# Nanobody replacements against a transposase zinc-ribbon protein

The target was a transposase zinc-ribbon domain-containing protein from Bacteroidota.

Target sequence: MMDNLVLQVLYKNILTCPNCGATQPVKMLALEVRSVYQCNACKKIIQAHANECCIYCEYGEVKCPSEQVKWN

Starting nanobody (VHH), numbered sequentially along the chain: EVQLVESGGGVVQPGRSLRLSCAASGFTLSNHIIHWVRQAPGKGLEWIGNIGRSGRANYNPSLKSLVTISRDDSTNTLYLQMNSLRAEDTAIYYCARISVLEEYFAYWGKGTLVTVSS

This is the structural model for those sequences.
Amino acid sequence: MMDNLVLQVLYKNILTCPNCGATQPVKMLALEVRSVYQCNACKKIIQAHANECCIYCEYGEVKCPSEQVKWN
Amino acid sequence: EVQLVESGGGVVQPGRSLRLSCAASGFTLSNHIIHWVRQAPGKGLEWIGNIGRSGRANYNPSLKSLVTISRDDSTNTLYLQMNSLRAEDTAIYYCARISVLEEYFAYWGKGTLVTVSS
Repeated sequence: MMDNLVLQVLYKNILTCPNCGATQPVKMLALEVRSVYQCNACKKIIQAHANECCIYCEYGEVKCPSEQVKWN
Repeated sequence: EVQLVESGGGVVQPGRSLRLSCAASGFTLSNHIIHWVRQAPGKGLEWIGNIGRSGRANYNPSLKSLVTISRDDSTNTLYLQMNSLRAEDTAIYYCARISVLEEYFAYWGKGTLVTVSS
């Protein structure tokens, strides 16, 4: 069964820190791949796990732009 | 419609364990990050932890040894296991999903009350 891509690609995200739970709004770029970000609240540097696509896919409410458009 | 319904709360003695449930409808849990939070009487909200889309859980460091978050995808249900309960664990417990489209809102259940009392 094809996935339905009904919506436009979302470029805003909300990251949740795995250490302290603080959320932070972020903007994503279409071709950007990010493996790390800094939590604004606790200041820890958060790295995506090796088996995850990126910090957006792992800690964000939506996947990164390129993952949003993939067919399953 | 998106709904989250917490259950499993009640009165428990200190030192005992309790498992809370969060039943989701209107969406698939494994497509979202879902959080457990709590609010003790007279206090603000405290983040307990979450579970990511891949099933990896993350925890508030102060609670990490006491709680476990898990998800059953076949029943679309999230769990919070709490061990060695203390009086300070008395709170209303909520599961929540953040809406990125509105940036300010989460989808919340009505909560389930846990009272730890002798």

Every structure and binding effect here came from a computational prediction, and none was measured.

## Mutant 1: I34M+V100L

I34M+V100L was predicted to bind worse than the starting nanobody, which remained the working design. Binder V100 in CDR3 had rested against target N13, I14 and E61, while I34 in CDR1 had no consistent target contact. The mutant could not be placed reliably, and the effects of its two replacements could not be separated.

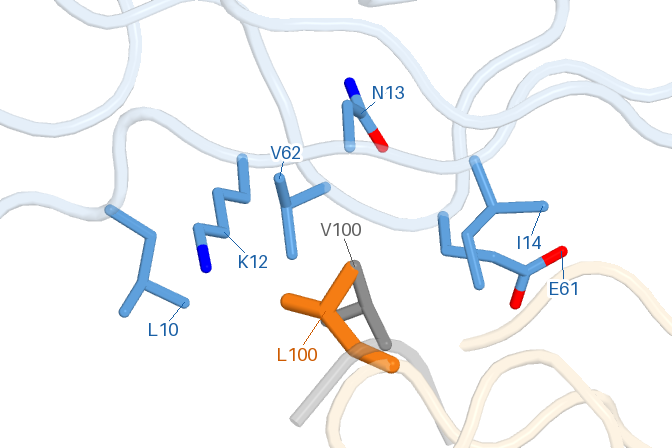
V100L near target N13, I14 and E61, with the old side chain gray, the new one orange and target residues blue. These views use one predicted model apiece and draw its polar contacts as dashes; the text goes by what most predictions agree on, which may be fewer bonds.

## Mutant 2: I34M

I34M alone left predicted binding about the same and was not kept. Neither side chain engaged the target consistently. This suggested that the earlier loss involved V100L, alone or in combination with I34M.

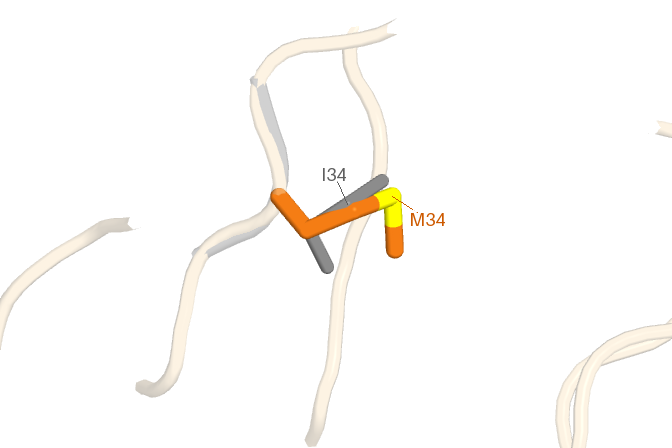
I34M, with no target residue near enough to draw.

## Mutant 3: R56Y+E103W

With R56Y+E103W, the nanobody was predicted to bind worse, and the pair was dropped. Binder R56 in CDR2 had formed salt bridges with target E52 and E58, hydrogen-bonded to N51 and leaned on H49. Binder E103 in CDR3 had paired with target K12. The aromatic replacements removed both complementary charges, possibly explaining why no dependable binding mode emerged.

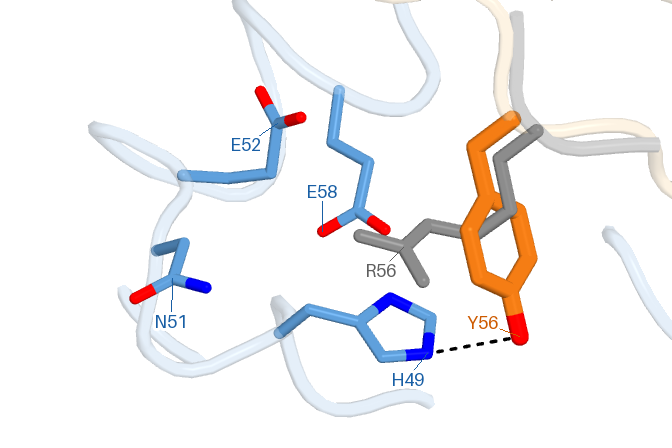
R56Y beside target H49, N51, E52 and E58.

## Mutant 4: R56K+V100A

R56K+V100A was predicted to bind worse and was set aside. Lysine kept the positive charge but lacked arginine's broad hydrogen-bonding group, and alanine offered less surface to target N13, I14 and E61. Either could have mattered, though the mutant's placement was too uncertain to show new contacts.

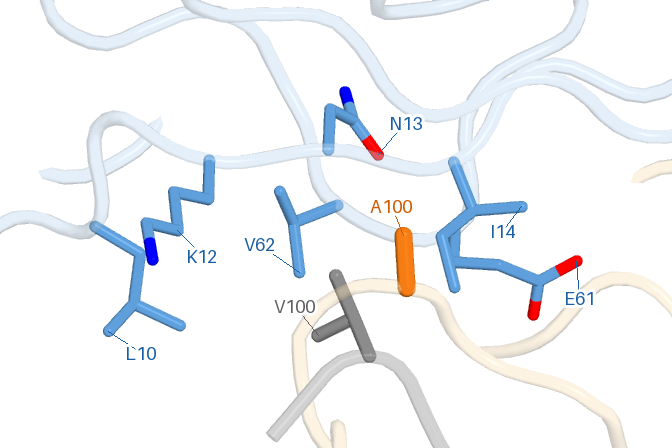
V100A laid onto the earlier design's pose, near target N13, I14 and E61.

## Mutant 5: R53L

R53L worsened predicted binding, so arginine stayed. From CDR2, R53 had hydrogen-bonded to the backbone of target C57, G60 and E61 and lain against K63. A leucine side chain cannot donate hydrogen bonds, a likely reason that the mutant found no convincing position.

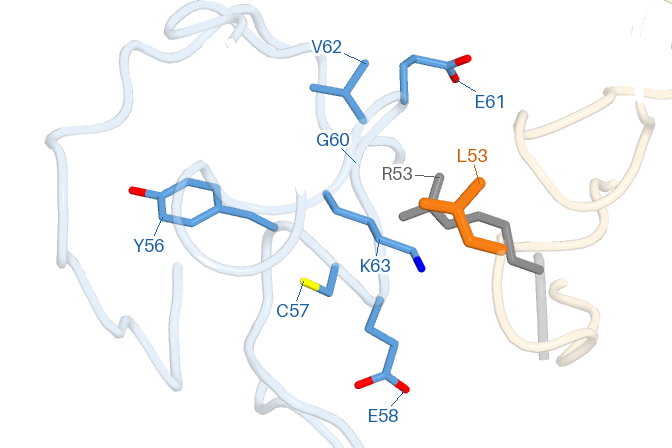
R53L among target C57, G60, E61 and K63.

## Mutant 6: N58F+V100W

The N58F+V100W mutant was predicted to bind worse and was discarded. Binder N58 in CDR2 had sat against target loop residue P18, and V100 against the target strand at N13 and I14. A large ring may have crowded either site, but there was no reliable complex to confirm it.

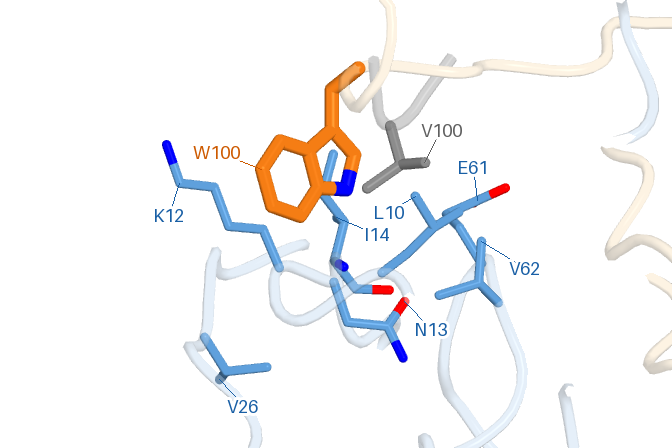
V100W near target K12, N13, I14, E61 and V62.

## Mutant 7: V100L+F105Y

V100L+F105Y was predicted to bind better and became the working design. Binder L100 kept valine's contacts with target N13 and I14 but not E61. Nearby, binder E103 gained contact with target I14, and binder L101 lost target L10.

Neither ring at CDR3 position 105 made lasting target contact. Because V100L had also been part of a losing pair, the tyrosine may have helped indirectly, perhaps by adjusting the loop, but this mutant did not isolate it.

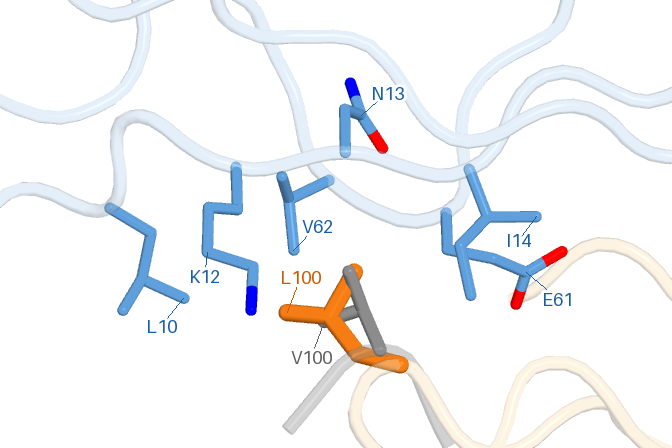
V100L beside target L10, N13, I14 and E61.

## Mutant 8: S99A

Adding S99A gave a nanobody predicted to bind worse, and serine was retained. This CDR3 residue had only grazed target I14, so direct contact did not explain the loss or the mutant's uncertain placement. Its hydroxyl may have supported the loop's shape.

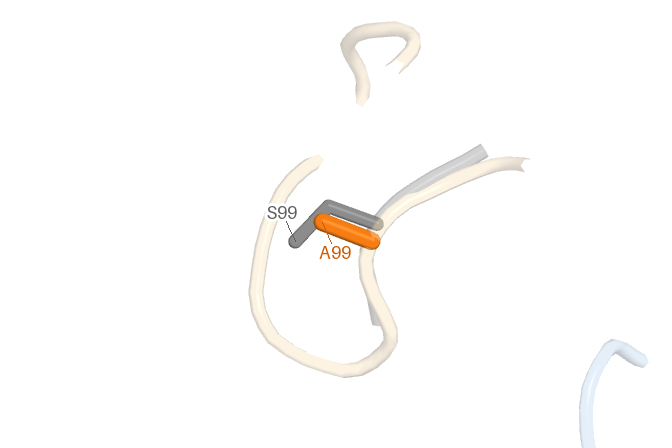
S99A, with no target residue within drawing range.

## Mutant 9: L100M

L100M was predicted to bind far worse and was rejected. Binder L100 had lain against target N13 and I14, whereas the methionine mutant had no trustworthy bound arrangement. A longer, more flexible side chain may have suited this strand less than a compact, branched one.

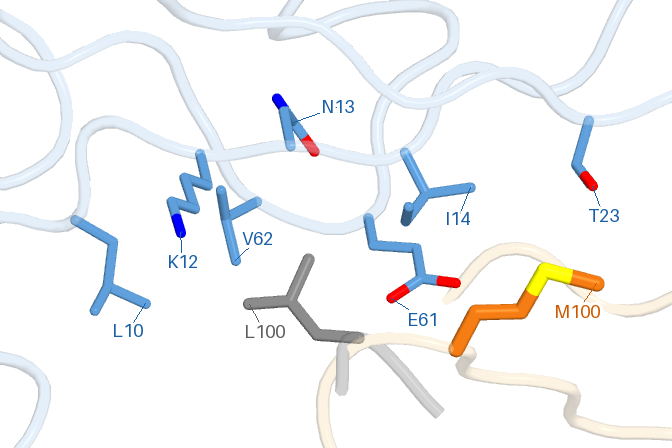
L100M near target K12, N13, I14 and T23.

## Mutant 10: Y104R

With Y104R, the nanobody was predicted to bind far better, and the replacement joined V100L+F105Y in the working design. Neither tyrosine nor arginine at this CDR3 position touched the target consistently, so the contacts did not explain the gain. An effect on loop conformation or overall charge was possible.

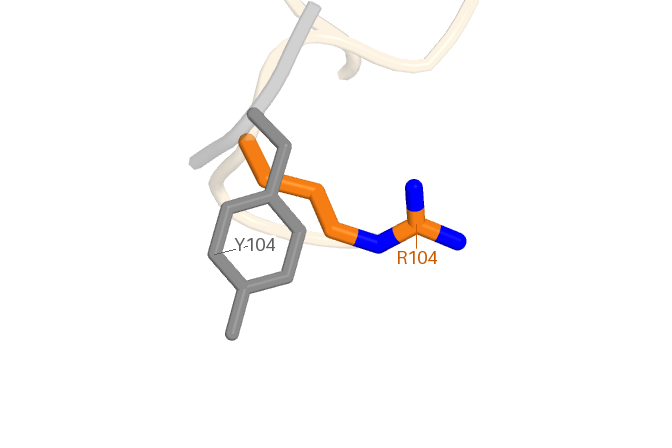
Y104R, with no target residue close enough to show.

## Mutant 11: I34M+Y105F

I34M+Y105F was predicted to bind worse and was not carried forward. Neither position held a target contact before or after, yet binder R53 lost target K63, and binder L100 lost a contact it had by then with target K12. The earlier neutrality of I34M pointed toward the missing tyrosine hydroxyl, although that test had used a different background.

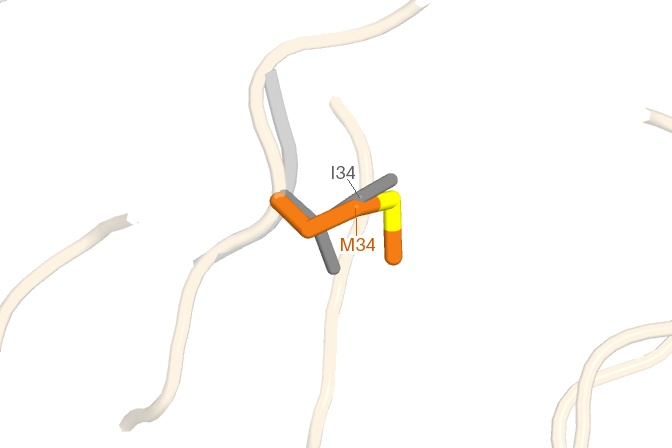
I34M, with no target residue in drawing range.

## Mutant 12: G52L

The G52L mutant was predicted to bind better and became the working design. Glycine at this CDR2 position had made no regular contact, while leucine reached Y59 in a target helix. Nonpolar packing on that tyrosine plausibly outweighed the contacts lost: binder W47 with target P18, binder R53 with target K63, and the hydrogen bond from binder S54 to target E52.

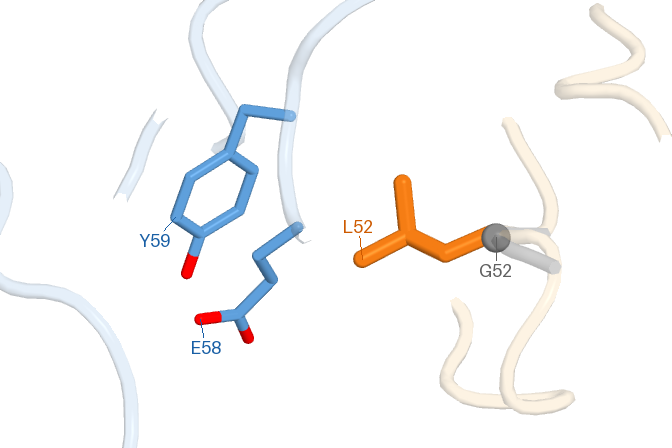
G52L beside target E58 and Y59.

## Mutant 13: L100F

L100F made predicted binding far worse, and leucine stayed. Phenylalanine retained leucine's contacts with target K12, N13, I14 and V62 and added E61. However, binder I33 lost target Y59, binder I98 lost target E61, and the salt bridge from binder E103 to target K12 broke. The ring appeared to fit only at the expense of other parts of the interface.

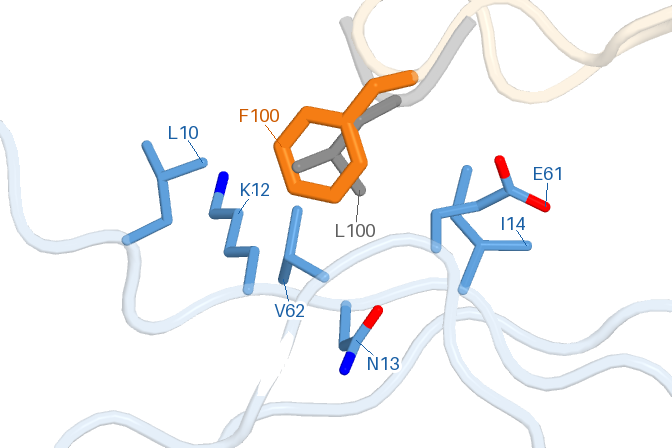
L100F among target K12, N13, I14, E61 and V62.

## Mutant 14: L52E

L52E was predicted to bind far worse and was dropped. Leucine's packing on target Y59 gave way to contact with target E58, leaving the binder's new carboxylate close to target E52 and E58. Repulsion between like charges was the likely cause. Binder I98 also lost target E61, and binder E103 lost target P25.

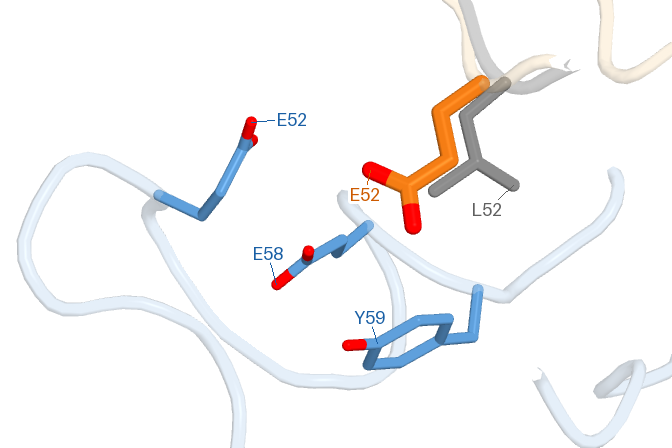
Binder L52E near target E52, E58 and Y59.

## Mutant 15: R104G+Y105F

With R104G+Y105F, the nanobody was predicted to bind worse, so R104 and Y105 remained. Neither the old nor the new residues engaged the target steadily, leaving the loss unexplained by contacts. It fitted an indirect role for this end of CDR3 without showing which replacement mattered.

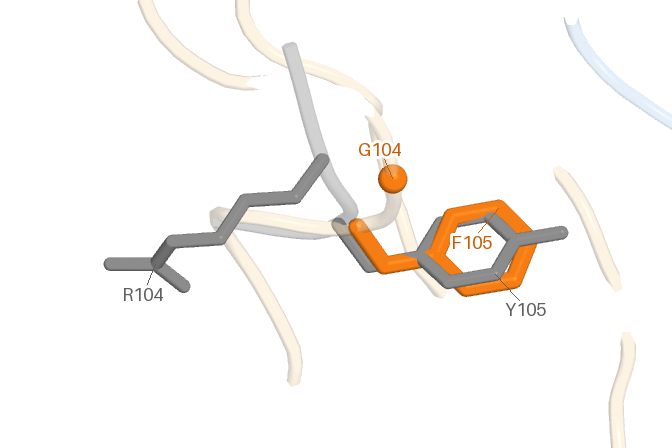
R104G+Y105F, with no target residue near enough to show.

## Mutant 16: Y59F

Y59F was predicted to bind about as well as the working design and was not adopted. Both rings at this binder CDR2 position only brushed target P18 and N19, suggesting that the hydroxyl contributed little.

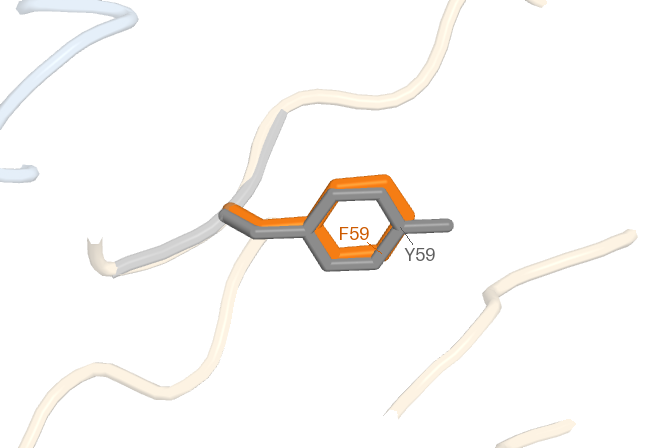
Binder Y59F, with no target residue close enough to draw.

## Mutant 17: H35Y

The H35Y mutant was predicted to bind far worse, and histidine was kept. Binder H35 in CDR1 had rested on target T16, but with tyrosine no reliable complex emerged. The larger ring may not have fitted the available space.

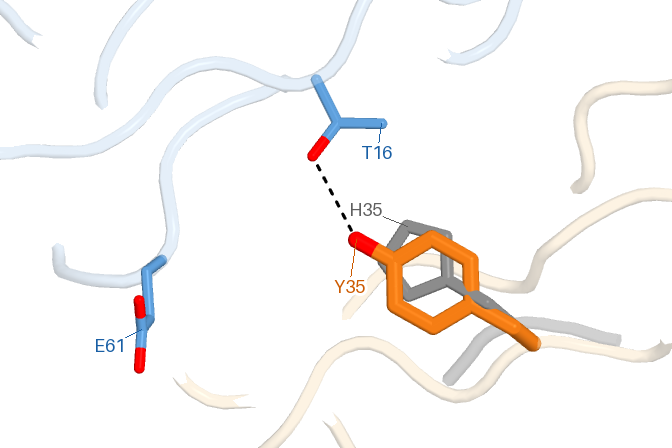
H35Y beside target T16 and E61.

## Mutant 18: L100V

L100V left predicted binding essentially unchanged, and the working design kept leucine. Valine touched target K12, N13 and E61, giving up I14 and V62. Binder H35 gained a hydrogen bond to target E61, while binder W47 and R53 gained contacts with target T16 and K63, respectively. These exchanges seemed to balance, so leucine had no clear advantage in this background.

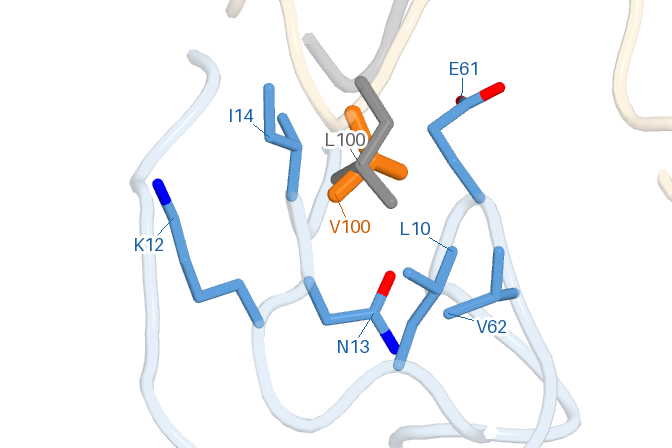
L100V among target K12, N13, I14, E61 and V62.

## Final design: G52L+V100L+Y104R+F105Y

The best design was mutant 12, which was predicted to bind far better than the starting nanobody and had a confidently modelled interface.

Final sequence: EVQLVESGGGVVQPGRSLRLSCAASGFTLSNHIIHWVRQAPGKGLEWIGNILRSGRANYNPSLKSLVTISRDDSTNTLYLQMNSLRAEDTAIYYCARISLLEERYAYWGKGTLVTVSS

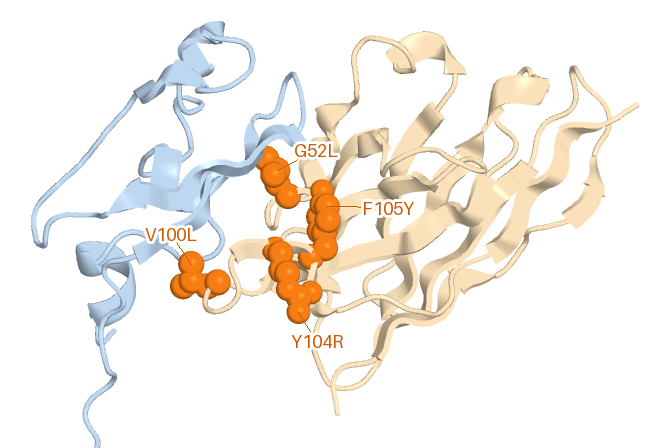
The whole final complex, with the target pale blue, the binder pale orange and side chains that differ from the start as orange spheres.

## What the predictions favored

Around the target's C57 to E61 stretch, the predictions favored a leucine and two arginines in CDR2. Binder L52 covered target Y59, alongside I33 from CDR1. Binder R53 hydrogen-bonded to the target backbone, and R56 engaged target H49 and E58, although R56 was only replaced in pairs.

At the target's K12 to I14 strand, they favored a compact, branched side chain at binder position 100, either leucine or valine, with acidic binder E103 paired to target K12. Histidine was preferred to tyrosine at binder position 35, against target T16. Binder W47, N58 and P61 lined the target's P18 to G21 stretch, and binder I98 met target E61. Binder R104 was favored despite lacking steady contact, as was Y105, less certainly because it was never tested alone.

The predictions argued against a negative charge at binder position 52, loss of the hydrogen-bonding side chain at 53, alanine at 99, and methionine or an aromatic ring at 100.